The target was a DUF1877 family protein from Gammaproteobacteria.

Target sequence: MPDVYLLGKPDEIEALAPDDAPDEIALCLNTGPLDREARLPLYALLEGLLIEEAGGLESLVQAIDADGPYLFRVDEKVCDKLARFEDEAVETLLLNWRACAAIEGLQIDQDDLLKFLFELTHLCKIRDQNSDLELYLYHEG

Starting minibinder sequence: NSSHTPIGRALDRLRRERIARLEREIAALEAIIANTPPGSRRNRKARILALLKQELVQLLRAAA

All structures and binding outcomes here were computed predictions, and none was measured in an experiment.

## Variant 1: Arg44Tyr

Arg44, in the binder's second helix, only grazed the target's Glu12, Glu24 and Ile25. The predicted consequence of Arg44Tyr was a loss in binding. Tyrosine hydrogen-bonded to the target backbone at Asp23 and Glu24 and rested against Glu24 and Ile25, but giving up a positive charge beside this acidic patch may have cost more.

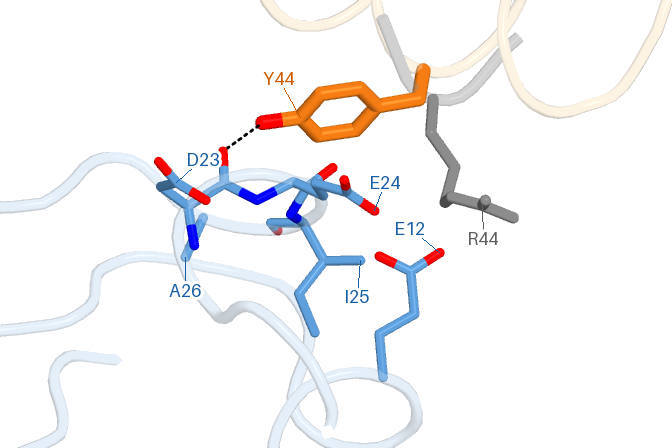
Arg44Tyr near the target's Glu12, Asp23, Glu24 and Ile25, with the old side chain gray, the new one orange and target residues blue. Dashes in these pictures mark polar contacts in a single prediction; the text counts only contacts that most of the models share.

## Variant 2: Gln54Leu

The binder's Gln54, also in helix 2, hydrogen-bonded to Asn130 in a target loop. The short version for Gln54Leu: likely worse binding. Leucine merely brushed Ile126 and Asn130, apparently sacrificing a polar contact for very little burial.

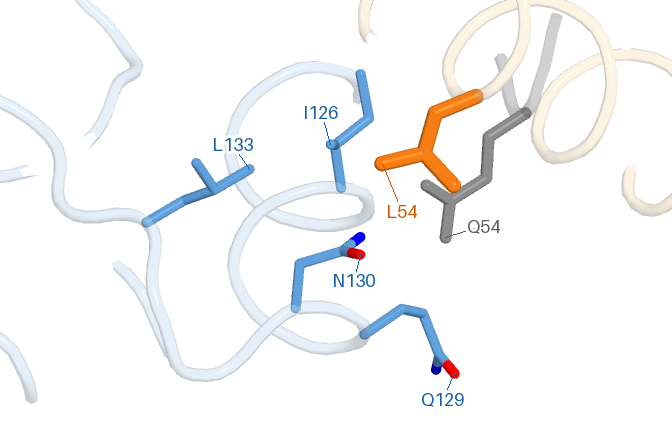
Gln54Leu beside the target's Ile126 and Asn130.

## Variant 3: Ile48Tyr

Ile48, in binder helix 2, lay against the target's Ile25 and Ala26. With Ile48Tyr, predicted recognition of the target was much poorer. Tyrosine kept Ala26 but traded Ile25 for Glu24, suggesting that a large, polar-tipped ring fitted badly where a compact hydrophobe had sat.

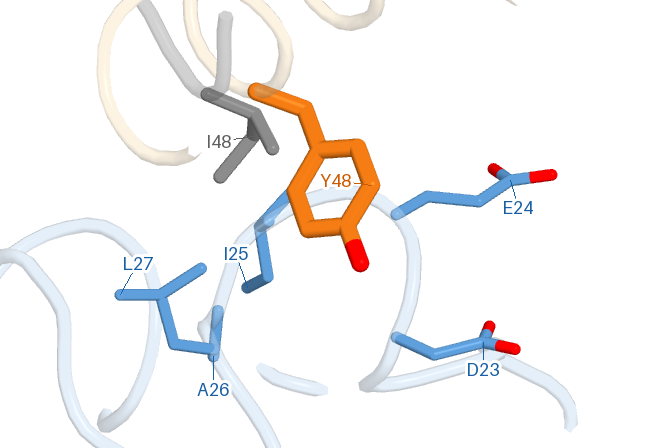
Ile48Tyr with the target's Glu24, Ile25 and Ala26.

## Variant 4: Gln58Glu

Gln58, late in binder helix 2, made only glancing contact with the target's His122 and Gln129. The Gln58Glu variant roughly kept its predicted affinity. Glutamate hydrogen-bonded to Gln129, but such a bond may earn little when water can serve equally well.

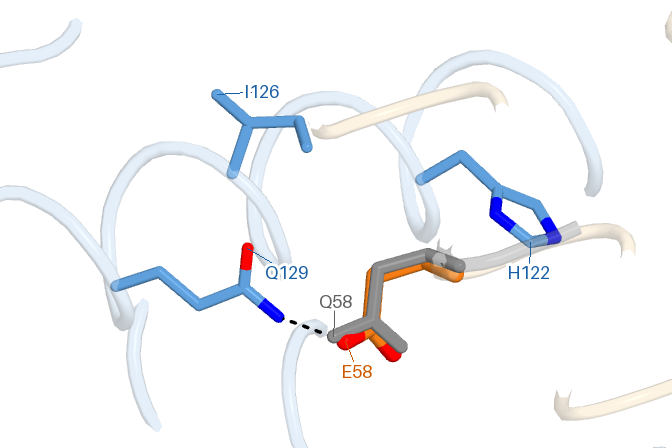
Gln58Glu near the target's His122 and Gln129.

## Variant 5: Arg47Lys

The binder's Arg47, in helix 2, formed a salt bridge with the target's Glu12, close to the like-charged Lys9. In the model, Arg47Lys appeared to leave the binder worse at binding. Lysine retained both relationships, so the contacts did not explain the drop.

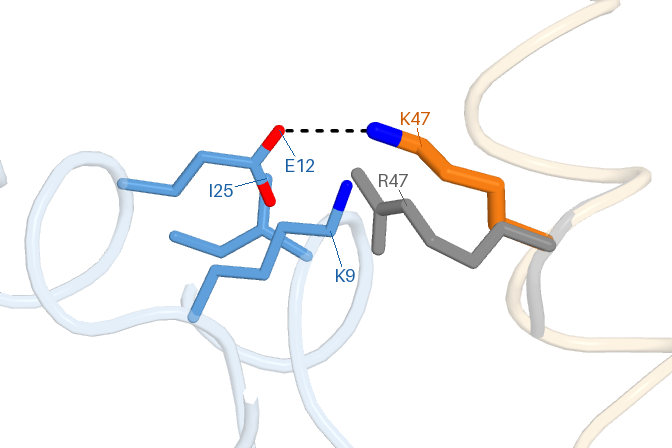
Arg47Lys with the target's Lys9 and Glu12.

## Variant 6: Leu49Met

Leu49, in binder helix 2, had no consistent partner on the target. The predicted effect of Leu49Met was a gain in binding, and this variant became the parent sequence. Methionine found no lasting partner either, although the binder's Gln58 now hydrogen-bonded to the target's Gln129. Any benefit was probably indirect, and the contacts left its cause unclear.

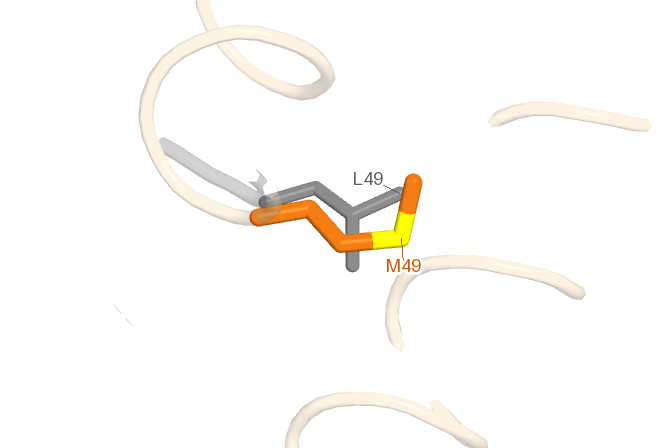
Leu49Met, with no target residue near enough to be drawn.

## Variant 7: Leu11His

Leu11, in the binder's first helix, nestled against the target's Asp87, Leu114 and Phe118. For Leu11His, the verdict was likely much worse binding. Histidine hydrogen-bonded to Asp87 and still touched Phe118 but lost Leu114, while the binder's Ile7 lost the target's Leu94 and Leu95. A polar ring probably disrupted this hydrophobic patch.

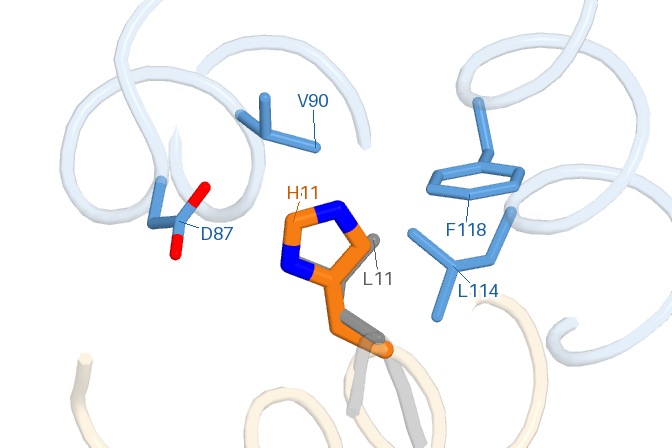
Leu11His among the target's Asp87, Leu114 and Phe118.

## Variant 8: Ile7Trp

Ile7, early in binder helix 1, touched the target's Glu91, Leu94, Leu95 and Leu114. In the Ile7Trp variant, modelled recognition was poorer. Tryptophan kept those partners, reached Gln110 and hydrogen-bonded to Glu91. However, the binder's Thr5 lost its bond to Glu91 and its Leu11 lost Phe118, so the extra bulk may have unseated neighboring residues.

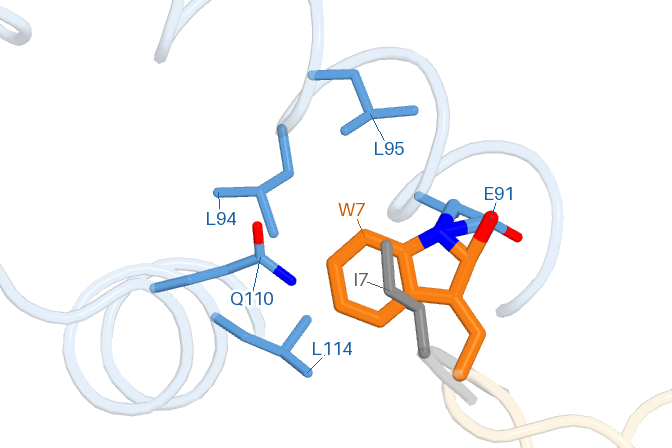
Ile7Trp with the target's Glu91, Leu94, Leu95, Gln110 and Leu114.

## Variant 9: Leu14Phe

The binder's Leu14, in helix 1, leaned on Leu114, Lys115 and Phe118 of a target helix. The Leu14Phe variant was predicted to hold about the same affinity. Phenylalanine kept all three and added Asp111, while the binder's Thr5 and Ile7 lost contacts. The site seemed to tolerate a larger hydrophobe without rewarding it.

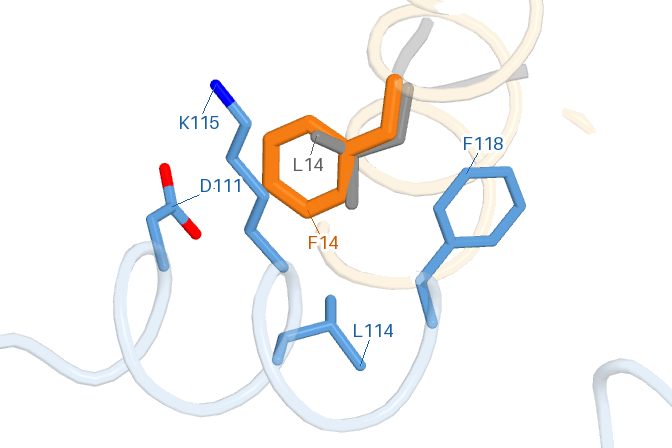
Leu14Phe against the target's Asp111, Leu114, Lys115 and Phe118.

## Variant 10: Gln58Ala

In the parent sequence, Gln58 touched and hydrogen-bonded to the target's Gln129. In the model, Gln58Ala left binding no better or worse. Alanine made no lasting contact, suggesting that the bond had been dispensable.

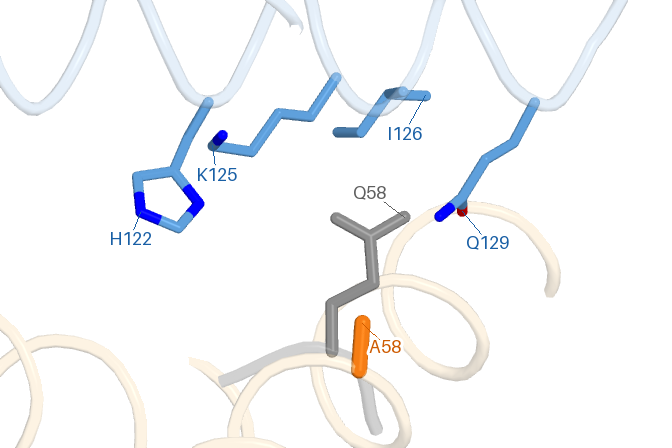
Gln58Ala near the target's Gln129.

## Variant 11: Gln58Asp

Gln58Asp replaced that same glutamine, the partner of the target's Gln129. The edit made no real difference to predicted binding. Aspartate preserved the hydrogen bond, again pointing to a permissive position.

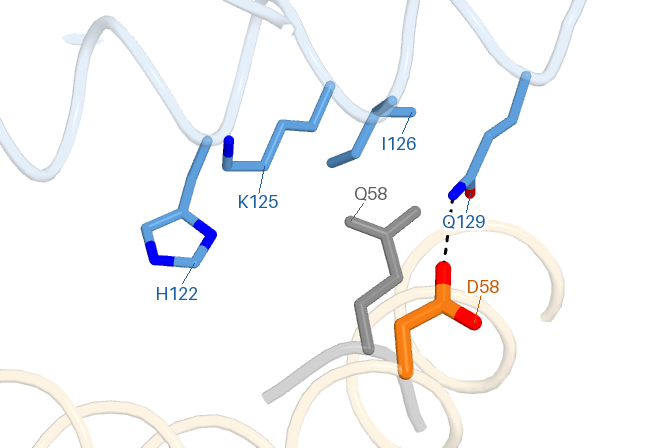
Gln58Asp beside the target's Lys125 and Gln129.

## Variant 12: Glu55Asp

Glu55, in binder helix 2, rested on the target's Ile126. The short answer for Glu55Asp was likely better binding, making this the new parent sequence. Aspartate kept Ile126 and hydrogen-bonded to His122. The binder's Arg18 also reached His122 and its Leu51 reached Ile126, although Gln54 and Gln58 lost their bonds to the target's Gln129. The shorter side chain may have allowed a snugger fit.

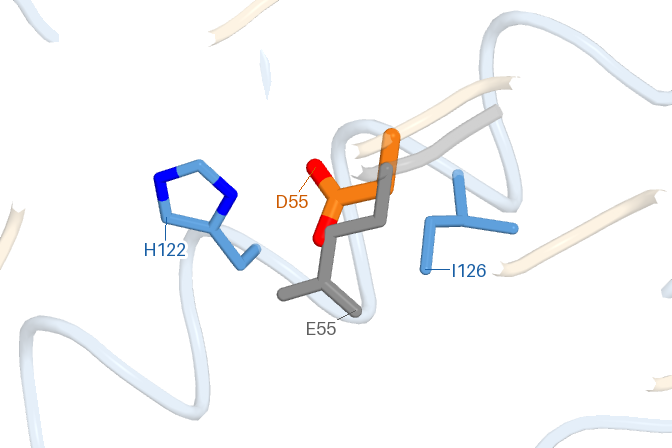
Glu55Asp with the target's His122 and Ile126.

## Variant 13: Gln58Asp with Asp55 present

The binder's Gln58 now touched the target's Gln129 without a hydrogen bond. With Gln58Asp, predicted recognition stayed about the same. Aspartate restored the bond, which once more seemed to count for little.

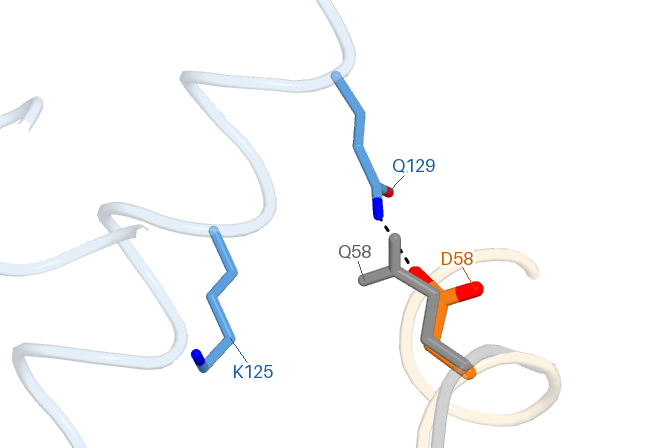
Gln58Asp near the target's Lys125 and Gln129.

## Variant 14: Leu52Val

The binder's Leu52, in helix 2, sat against Leu27 on a target strand. The Leu52Val variant retained roughly the same computed affinity. Valine touched Leu27 and Leu133 as the binder shifted position. The binder's Arg44 gained a salt bridge to Glu12 while its Arg41 lost one to Glu24, so gains and losses may have cancelled.

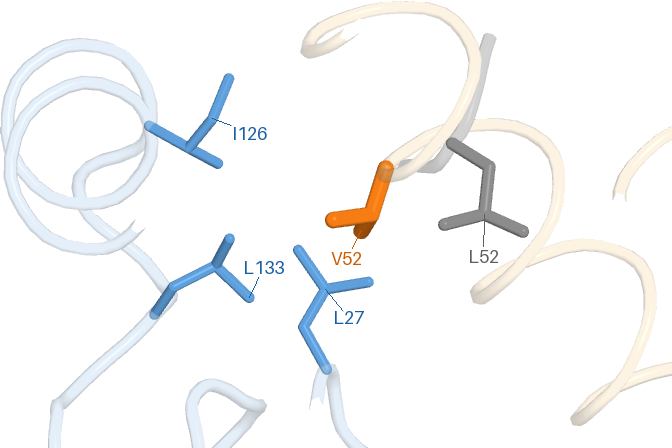
Leu52Val with the target's Leu27 and Leu133, the old binder superimposed on the new pose.

## Variant 15: Arg18Trp

Arg18, in binder helix 1, touched the target's Phe118 and His122 and formed a salt bridge with Glu119. In the model, Arg18Trp appeared to improve binding, and it joined the parent sequence. Tryptophan gave up the salt bridge but lay against all three residues, its broad ring plausibly suiting the two aromatic neighbors. The binder also shifted, bringing its Arg44 and Ile48 to Glu12 and its Lys45 to Ile25, so the benefit may not have been purely local.

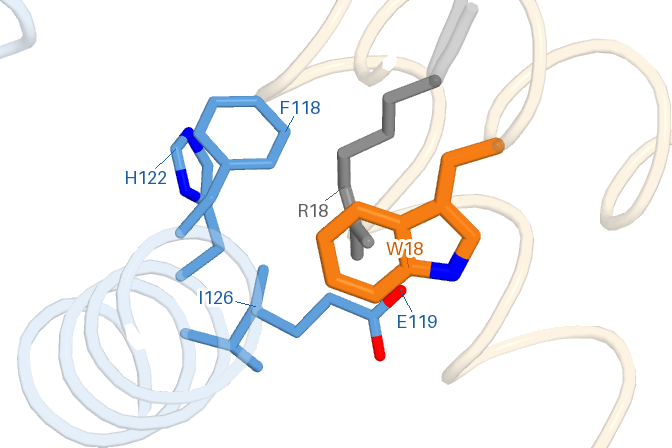
Arg18Trp against the target's Phe118, Glu119 and His122.

## Variant 16: Leu59Ile

Leu59, late in binder helix 2, contacted the target's His122, Lys125 and Ile126. Leu59Ile had little consequence for predicted complex formation. Isoleucine exchanged His122 for Gln129 and kept the others, apparently an even trade.

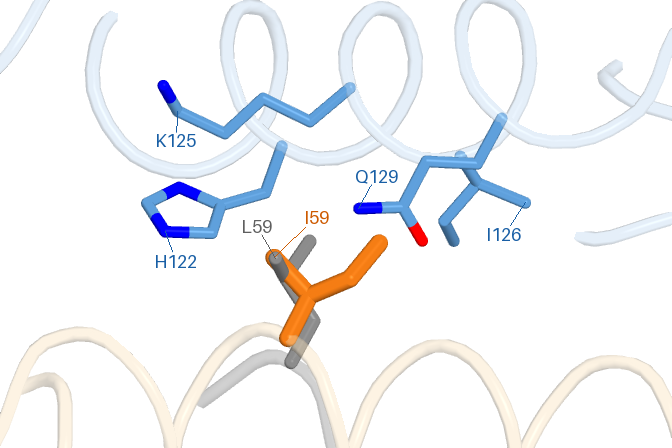
Leu59Ile with the target's His122, Lys125, Ile126 and Gln129.

## Variant 17: Leu14Ile

The binder's Leu14 still lay on the target's Leu114, Lys115 and Phe118. In short, Leu14Ile likely left binding unchanged. Isoleucine kept the same partners. Together with the phenylalanine result, this suggested that the exact shape of this hydrophobe mattered little.

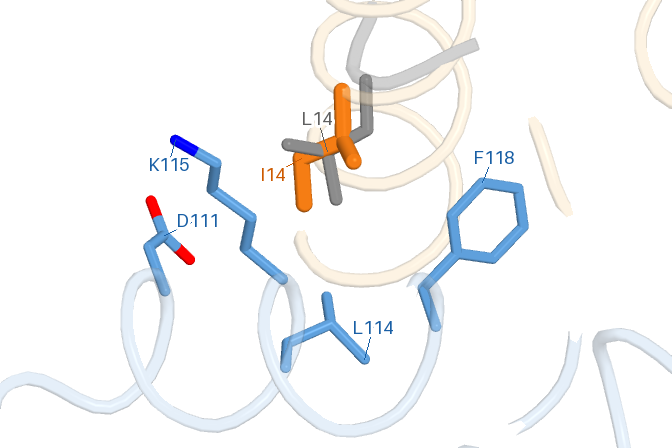
Leu14Ile beside the target's Leu114, Lys115 and Phe118.

## What the predictions favored

The best design carried Leu49Met, Glu55Asp and Arg18Trp. It was predicted to bind far better than the starting design, with a confidently modelled interface.

Final sequence: NSSHTPIGRALDRLRREWIARLEREIAALEAIIANTPPGSRRNRKARIMALLKQDLVQLLRAAA

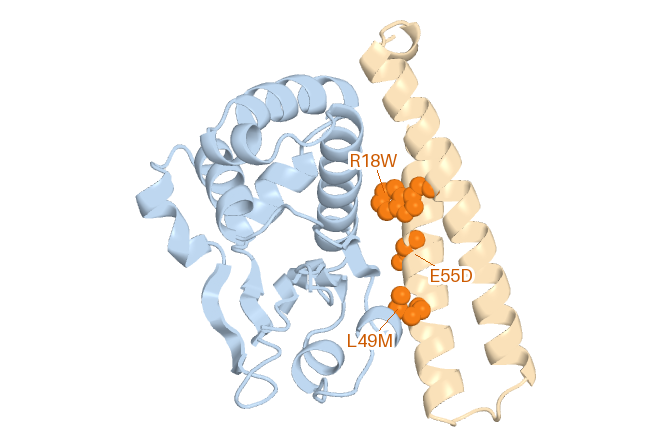
The whole final complex, with the target pale blue, the binder pale orange and side chains that differ from the start as orange spheres.

On binder helix 1, the predictions favored a hydrophobic stripe over the target's Leu114 and Phe118: a compact side chain at 7, leucine at 11, and leucine, isoleucine or phenylalanine at 14. Tryptophan at 18 extended it to His122. The binder's Arg15 and Arg21 flanked it with salt bridges to Asp87 and Glu119, though neither was varied.

On helix 2, the binder's Met49 ended up against the target's Glu24 through Leu27, and its Arg44 and Lys45 paired with Glu12 and Glu24. Aliphatic residues at 52 and 59, with the untested Leu56 and Leu60, covered the target's Leu27, Leu133, Ile126 and His122. Aspartate was preferred at 55, arginine at 47 and glutamine at 54, although none made a consistent contact in the final pose. Position 58 accepted everything tried.

Above all, the predictions argued against a polar ring at binder position 11 and a bulky one at 48. They also disfavored tryptophan at 7 and trading the charge at 44 for tyrosine. An added hydrogen bond was no guarantee of better predicted binding, especially when it came at the expense of hydrophobic fit.